# Substitutions in a nanobody against a response regulator

The target was a response regulator from a Pseudomonadota bacterium.

Target sequence: MFEVKDNEGDKMMPSYRSVSSVPKLSIAYSSSSSRRPHNQRRLSALIVDDAPENLFLLSKILATRGIRVELAVDGAEAIQKALAGHHDFILMDMEMPVIDGYDSTKILRENGYDRPIIALTAHRQPKDHKKILAAGCVAHLTKPIDFELLFRTISKWTDVDVKDRIDLG

Starting nanobody, numbered sequentially rather than by an antibody scheme: QVQLVESGGGLVQAGGSLRLSCAASRSMSSLFLIGWYRQAPGKQRELVADINRRGITDYADSVKGRFTIARDNAKNTAYLQMNSLKPEDTAVYYCNALLRGSIRDKLWGQGTQVTVSS

Computed backbone of the complex, before any changes:
């Protein structure tokens, strides 16, 4: 795997400007937020789950943090999309019919897929954790999903500070 | 070519402390995830602690509250502070790092022996 540089090697971000920088008005404007134009890459996720309600919920939650999502409804579709696409990580439901998440993960790893795969499972016994890691997942989250833990896990394994939701406060 | 060199192992009495260091031969900016694994005789290698570039850590349950991992990117060094050591912490401790861009490109140190006498 080669390293990916962002499209500008520079660090600097100019300060934020108000909408009234068309300045007919003398607007006193506090620029308390830093601008980050050098952060031009949105994370991309593949979400794999055979339950439509889970796909919908996870897609909406990830979207609140600016993460682009693609969906797969089963293991076969997950393998196809993961190998064809450029996702930064996969959320993989481990309990699916036909080709489950364990087999999907093993197939992906055998085909050279080297991005993080985060397991989602209803089971949390120590034997399940060992099986998940042995299949090639980097982490696992138990259902029902703790969204704060989800974003901490994503941030750890993508090395990207996943943005907070827009705060109305 | 990044190399990892561990130091700080040794013999210590139960209840004692040791600090392991892992020096990287080049800038740690290319090292996405740095951690410590350990392997006791006859056992599988297990994760002890790891830390990413942003300071997000994980610990094995058996060491939580006793061990602390830190990384100093300016010194190209990661540290494992081990307090309240127990005989079951006796193992060879390996520094491990993942290279940026792939979770499969792993670097391993040579290992340092930690022996905790009862």
């Amino acid at each position: 795997m080669f390293e990916v540089k962002d499209n500008e090697g520079d660090k600097m971000m100019p300060s934020y400007r108000s909408v009234s920088s068309v300045p007919k008005l003398s607007i006193a404007y506090s620029s308390s937020s830093s601008r980050r134009p050098h952060n031009q890459r949105r994370l991309s996720a593949l979400i794999v789950d055979d339950a439509p309600e889970n796909l919908f919920l996870l897609s909406k939650i990830l979207a609140t943090r600016g993460i682009r999502v693609e969906l797969a409804v089963d293991g076969a579709e997950a393998i196809q999309k993961a190998l064809a696409g450029h996702h930064d990580f996969i959320l993989m439901d481990m309990e699916m019919p036909v080709i489950d998440g364990y087999d999907s993960t093993k197939i992906l790893r055998e085909n050279g897929y080297d991005r993080p795969i985060i397991a989602l499972t209803a089971h949390r016994q120590p034997k399940d954790h060992k099986k998940i890691l042995a299949a090639g997942c980097v982490a696992h989250l138990t259902k029902p999903i703790d969204f704060e833990l989800l974003f901490r896990t994503i941030s750890k394994w993508t090395d990207v500070d996943v943005k907070d939701r827009i705060d109305l406060g | 070519q990044v190399q990892l060199v561990e130091s700080g192992g040794g013999l210590v009495q139960a209840g004692g402390s040791l600090r392991l260091s892992c020096a990287a031969s080049r800038s740690m900016s290319s090292l996405f995830l740095i951690g410590w694994y350990r392997q006791a005789p006859g056992k599988q290698r297990e994760l002890v602690a790891d830390i990413n570039r942003r300071g997000i850590t994980d610990y094995a349950d058996s060491v939580k509250g006793r061990f602390t991992i830190a990384r100093d990117n300016a010194k190209n060094t990661a540290y494992l502070q081990m307090n309240s050591l127990k005989p079951e912490d006796t193992a060879v401790y390996y520094c491990n790092a993942l290279l940026r861009g792939s979770i499969r490109d792993k670097l391993w140190g040579q290992g340092t022996q930690v022996t905790v006498s009862s």

All structures and outcomes here were computed predictions, untested by experiment.

## F32N

In the binder's CDR1, F32 rested against target residues K156, W157 and D159. Replacing it with asparagine was predicted to be harmful. The pose changed and N32 only grazed W157 and D159, suggesting that a small polar group could not cover this patch as the ring had.

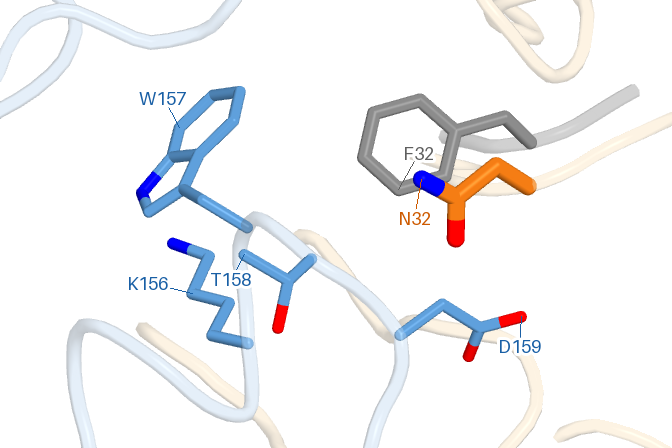
F32N, with the old side chain in gray, the new one in orange, and target K156, W157 and D159 in blue. The close-ups each come from a single predicted structure, whose polar contacts are dashed; the text goes by what most predictions agree on, which may be fewer bonds.

## F32I and R53M

Isoleucine replaced the same ring, while methionine replaced CDR2's R53, a salt-bridge partner of target D159. The predicted effect was strongly negative. No reliable pose emerged; losing the aromatic surface, the charge pair or both could have been responsible.

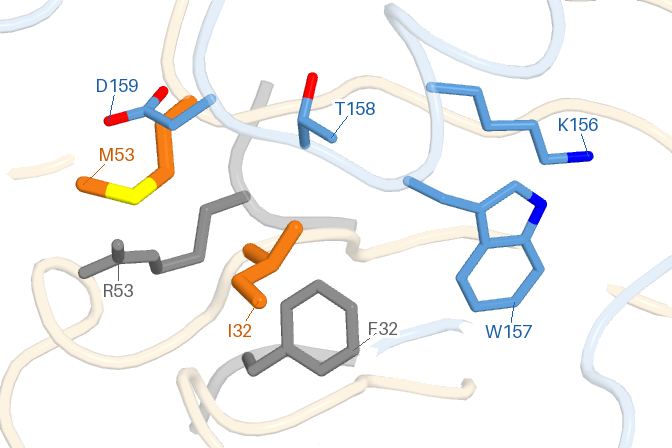
F32I and R53M beside target K156, W157 and D159.

## D50Q and T57E

In CDR2, D50 formed a salt bridge with target K156, and the backbone of T57 hydrogen-bonded to target R152. With glutamine at 50 and glutamate at 57, the variant was far inferior by the score. It could not be placed with confidence. Neutralizing a partner of K156 was a plausible cause, though neither substitution was tested alone.

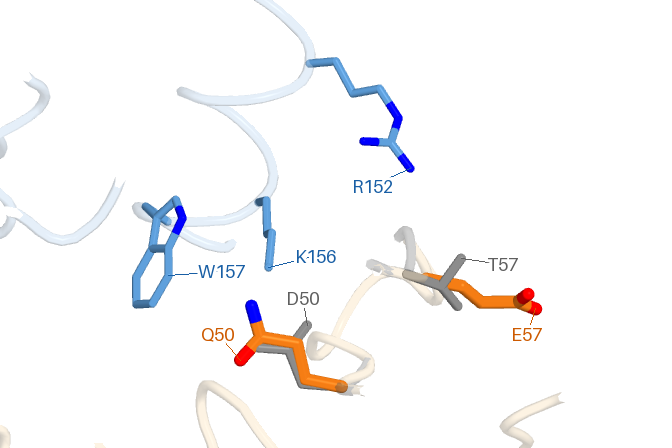
D50Q and T57E, laid onto the parent's pose, near target R152, K156 and W157.

## L98K

CDR3's L98, which lay against target W157, became lysine. This was predicted to be harmless, but brought no gain and was not kept. The pose shifted and K98 found no lasting partner, so the leucine contact appeared dispensable.

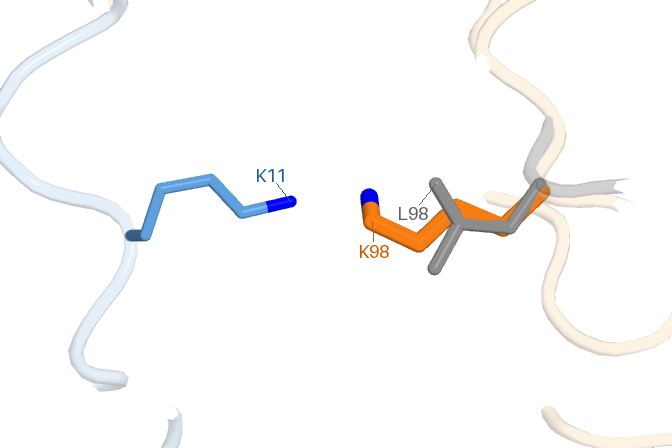
L98K near target K11, with the parent laid onto the new pose.

## D58P and S102G

Proline replaced CDR2's D58, which formed salt bridges with target R152 and K156, and glycine replaced CDR3's S102, which brushed target D114. The pair was predicted to be very harmful. The complex had no dependable pose, perhaps because proline removed the charge and constrained the backbone.

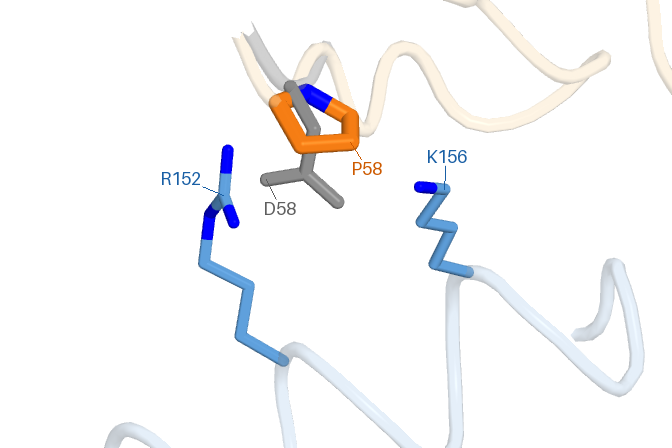
D58P, laid onto the parent's pose, beside target R152 and K156.

## I56W

I56 in CDR2 nestled against R152, S155 and K156 on a target helix. Tryptophan here had a large negative predicted effect. The binder's placement became uncertain, probably because the indole was too bulky for the space along the helix.

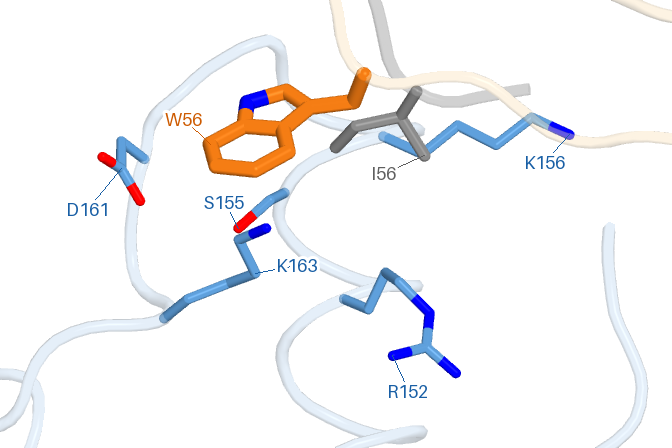
I56W among target R152, S155, K156, D161 and K163.

## T57Q and D58Q

Glutamines replaced T57, whose backbone bonded to target R152, and D58, the acidic partner of target R152 and K156. By the score, this variant was much inferior to the parent. No convincing pose was found. Since T57 had bonded through its backbone, the lost charge at 58 seemed the likelier cause.

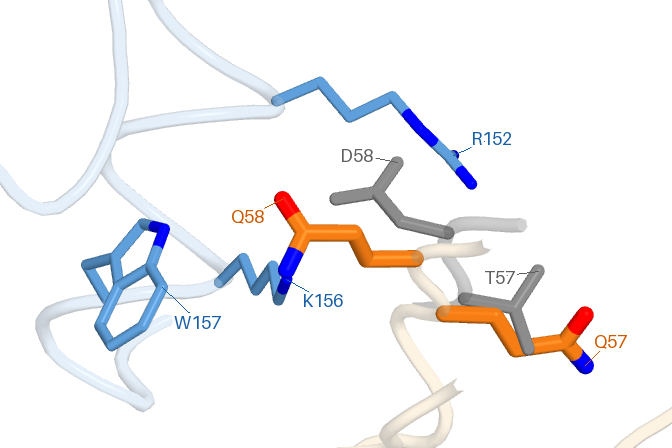
T57Q and D58Q near target R152, K156 and W157.

## D105F

CDR3's D105, which had no stable contact with the target, became phenylalanine. The predicted effect was neutral, and the parent stayed. In a shifted pose, F105 skimmed target M13, and the backbones of binder I103 and R104 gained hydrogen bonds to target D114, without evident benefit.

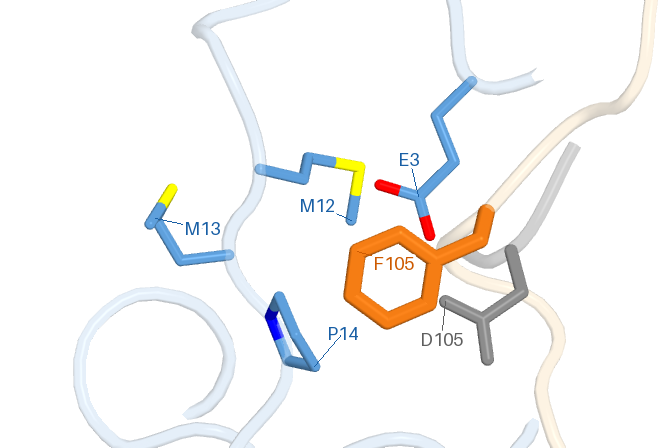
D105F near target M12, M13 and P14, with the parent laid onto the new pose.

## G101P and L107F

In CDR3, proline replaced G101, which lightly touched target D114 and R115, and phenylalanine replaced L107, which had no consistent contact. Together they were predicted to be helpful, and this variant became the parent. The pose shifted, with P101 grazing target D114, R115, P116 and W157 and F107 still lacking a partner. Proline may have stiffened the loop in a useful shape, but the two contributions were not separated.

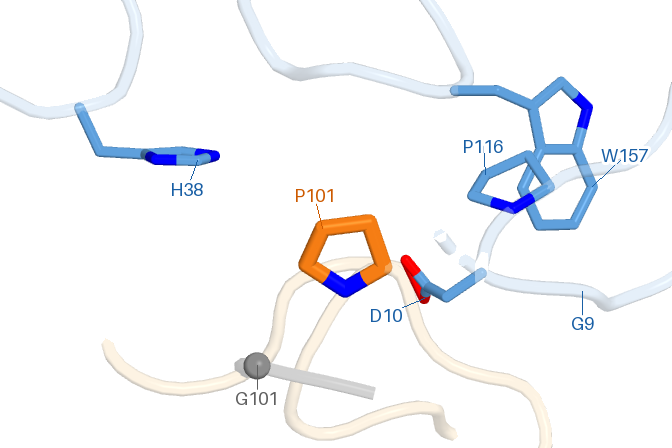
G101P near target P116 and W157, with the previous parent laid onto the new pose.

## N52W and D58R

CDR2's N52 leaned on target K156 and hydrogen-bonded to its backbone, while D58 paired with target R152 and K156. Tryptophan at 52 with arginine at 58 was predicted to be severely harmful. No trustworthy pose remained. Crowding at 52 and repulsion between R58 and the basic helix were both plausible.

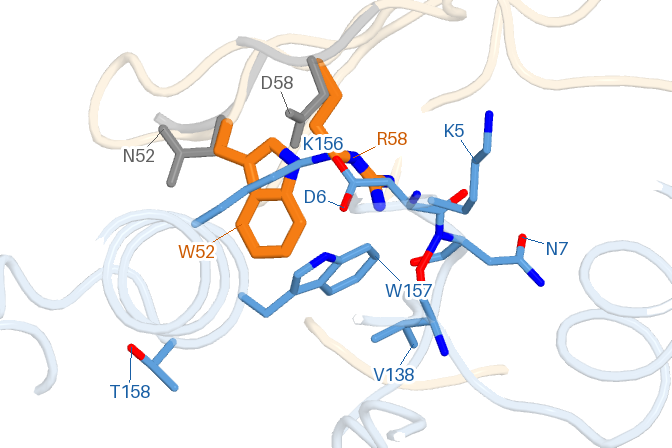
N52W and D58R, laid onto the parent's pose, near target K156, W157 and T158.

## S102G

In the current parent, S102 hydrogen-bonded to target D114. Glycine, now introduced alone, was superior by the score and was carried forward. G102 brushed target D114, R115, P116, V138 and W157. As the pose shifted, binder P101 settled against target P116, and binder D58 lost its salt bridge to target R152. Glycine's small size and backbone freedom may have let the loop fit more closely. This also pointed to D58P as the problem in the earlier pairing, although that parent differed.

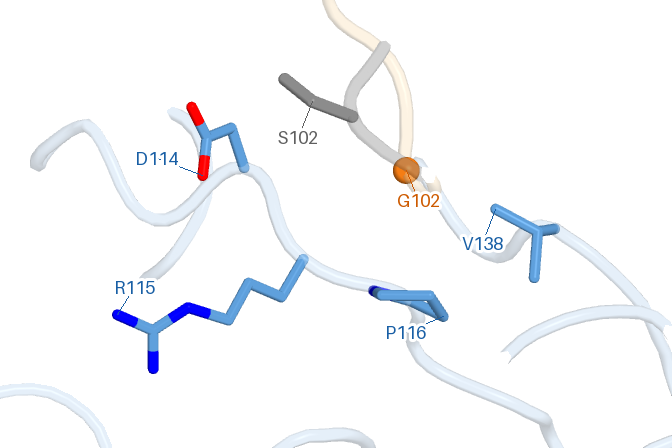
S102G beside target D114, R115, P116 and V138, with the previous parent laid onto the new pose.

## P101Y

Tyrosine replaced P101, which sat against target P116. The predicted effect was sharply negative. Y101 reached target R115 and P116, but the pose moved, and binder N52, I56 and I103 lost their packing against target K156, R152 and R109, respectively. Accommodating the ring apparently came at the expense of the wider interface.

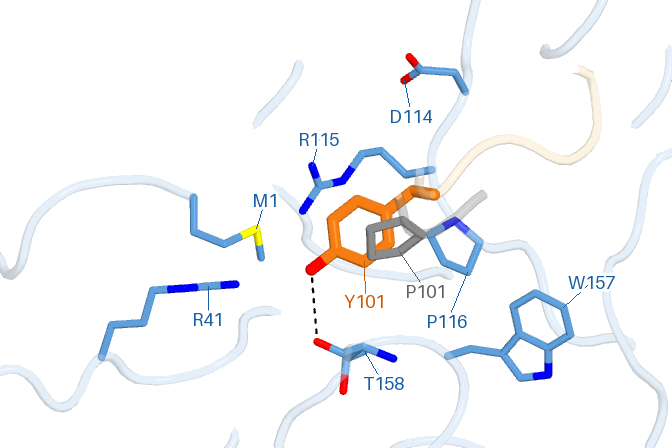
P101Y near target D114, R115, P116 and W157.

## I56V and D105E

Valine shortened I56, which spanned target R152, S155 and K156, while glutamate replaced D105, still without a regular partner. The variant was inferior by the score. V56 lost S155 and E105 stayed unengaged, although the shifted pose gave binder R54 a salt bridge to target D161. Reduced coverage of the helix was the likely cost, though I56V was not isolated.

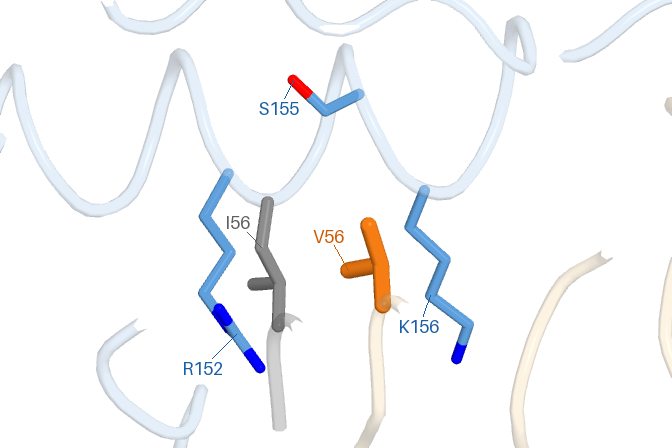
I56V beside target R152, S155 and K156.

## F32L and D50Q

F32, lying against target W157 and D159, became leucine, and D50, paired with target K156, became glutamine. The combination was predicted to be highly harmful. As in the other variant containing D50Q, the pose was unresolved. That implicated the salt bridge, but losing the ring could also have contributed.

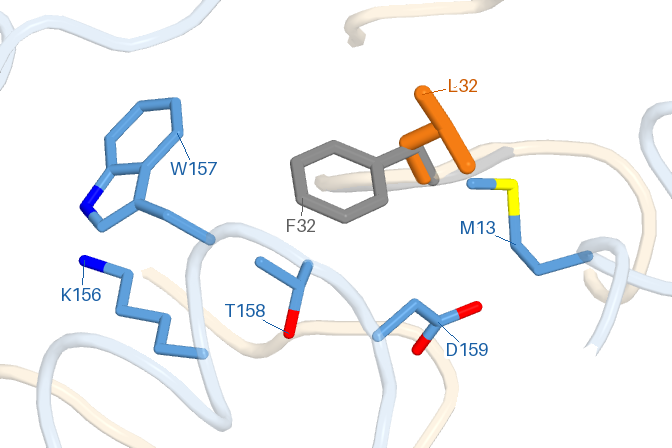
F32L, laid onto the parent's pose, near target K156, W157 and D159.

## N52D

Aspartate replaced N52, the hydrogen-bond partner of the target's K156 backbone. By the score, the result was far inferior. D52 scarcely reached K156, and in the shifted pose binder R54 lost its packing against target D159 and V160, as did binder I56 against target R152. Renewed contacts of binder F32 with K156 and binder D58 with R152 did not compensate. Asparagine's amide can donate a hydrogen bond to a backbone carbonyl and a carboxylate cannot, which probably explained the loss.

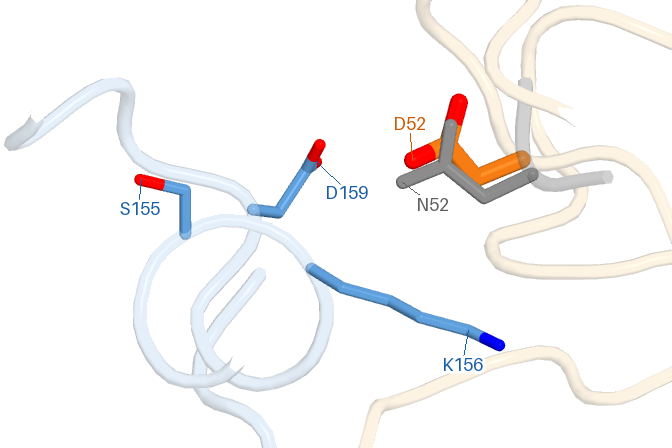
N52D beside target S155, K156 and D159.

## S29Q and P101M

Glutamine replaced CDR1's S29, which had no persistent contact, and methionine replaced P101, next to target P116. A strongly negative effect was predicted. Q29 remained free, while M101 lay against target P116, W157 and T158 in a shifted pose. These contacts did not explain the result, but losing proline's rigidity would fit both this variant and P101Y.

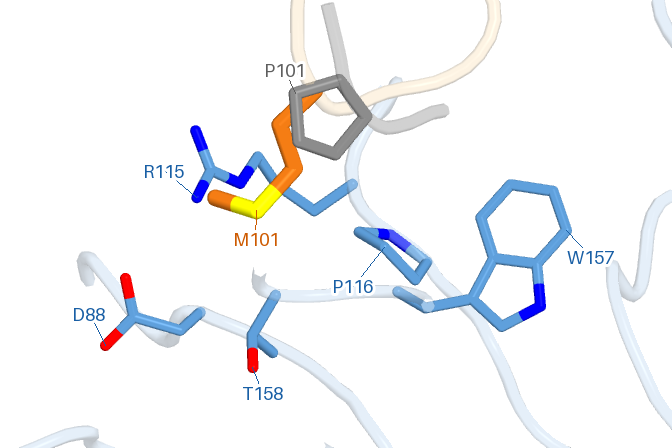
P101M near target P116, W157 and T158, with the parent laid onto the new pose.

## R54H

CDR2's R54 lay along target loop residues D159 and V160. Histidine was predicted to be harmless but no better, and was not adopted. In a shifted pose, H54 rested on D159 and hydrogen-bonded to its backbone, perhaps offsetting the lost V160 contact.

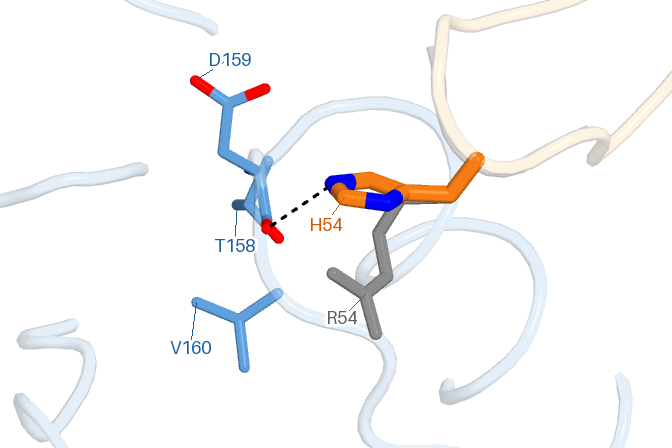
R54H beside target T158, D159 and V160, with the parent laid onto the new pose.

## S30Q and R54Q

Glutamine replaced both CDR1's S30, which had no steady partner, and R54, beside target D159 and V160. The variant was about level by the score, so the parent was retained. The pose shifted and Q30 stayed free, while Q54 preserved the packing and hydrogen-bonded to the D159 backbone. Position 54 therefore seemed not to need a positive charge.

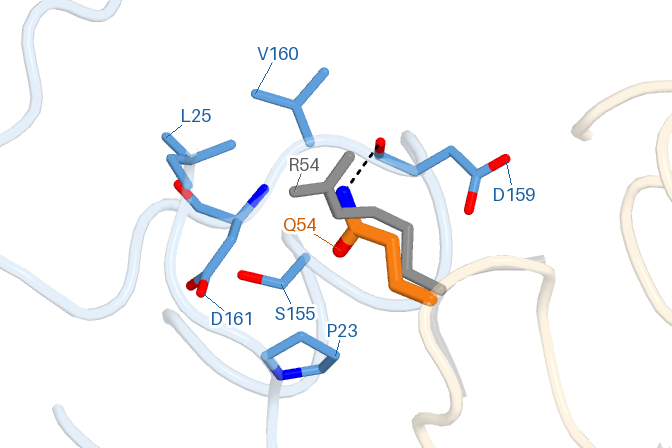
R54Q near target D159, V160 and D161, with the parent laid onto the new pose.

## The design with G101P, S102G and L107F

The best design carried these three CDR3 substitutions. It was superior to the start by the score, and its interface was predicted with moderate confidence.

Final sequence: QVQLVESGGGLVQAGGSLRLSCAASRSMSSLFLIGWYRQAPGKQRELVADINRRGITDYADSVKGRFTIARDNAKNTAYLQMNSLKPEDTAVYYCNALLRPGIRDKFWGQGTQVTVSS

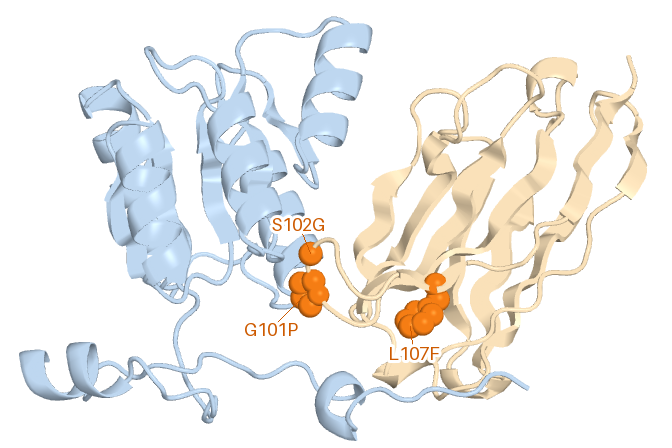
The final complex, with the target in pale blue, the binder in pale orange and side chains that differ from the start as orange spheres.

## What the predictions favored

At the target helix bearing R152, K156 and W157, the predictions favored keeping the starting chemistry. The binder's acidic D50 and D58 paired with K156, although their importance was inferred only from combined substitutions. Single substitutions supported an amide at binder position 52 and isoleucine over tryptophan at 56, and a variant with valine there also lost ground. Every variant lacking the aromatic F32, which covered target W157 and D159, fared worse. Binder R53 paired with D159 but was never changed alone.

Against the target's D114 to P116 loop, the predictions favored proline at binder position 101 and glycine at 102, probably for the loop shape they allowed. The contribution of binder F107 remained unknown. Binder L33, I103 and R104 also contacted the target but were never varied, while positions 30, 54, 98 and 105 each tolerated a change without gain.

The predictions argued against removing the acids facing target K156, placing an acid at binder position 52, or adding bulk at 56 or 101, even where a larger side chain reached more of the target.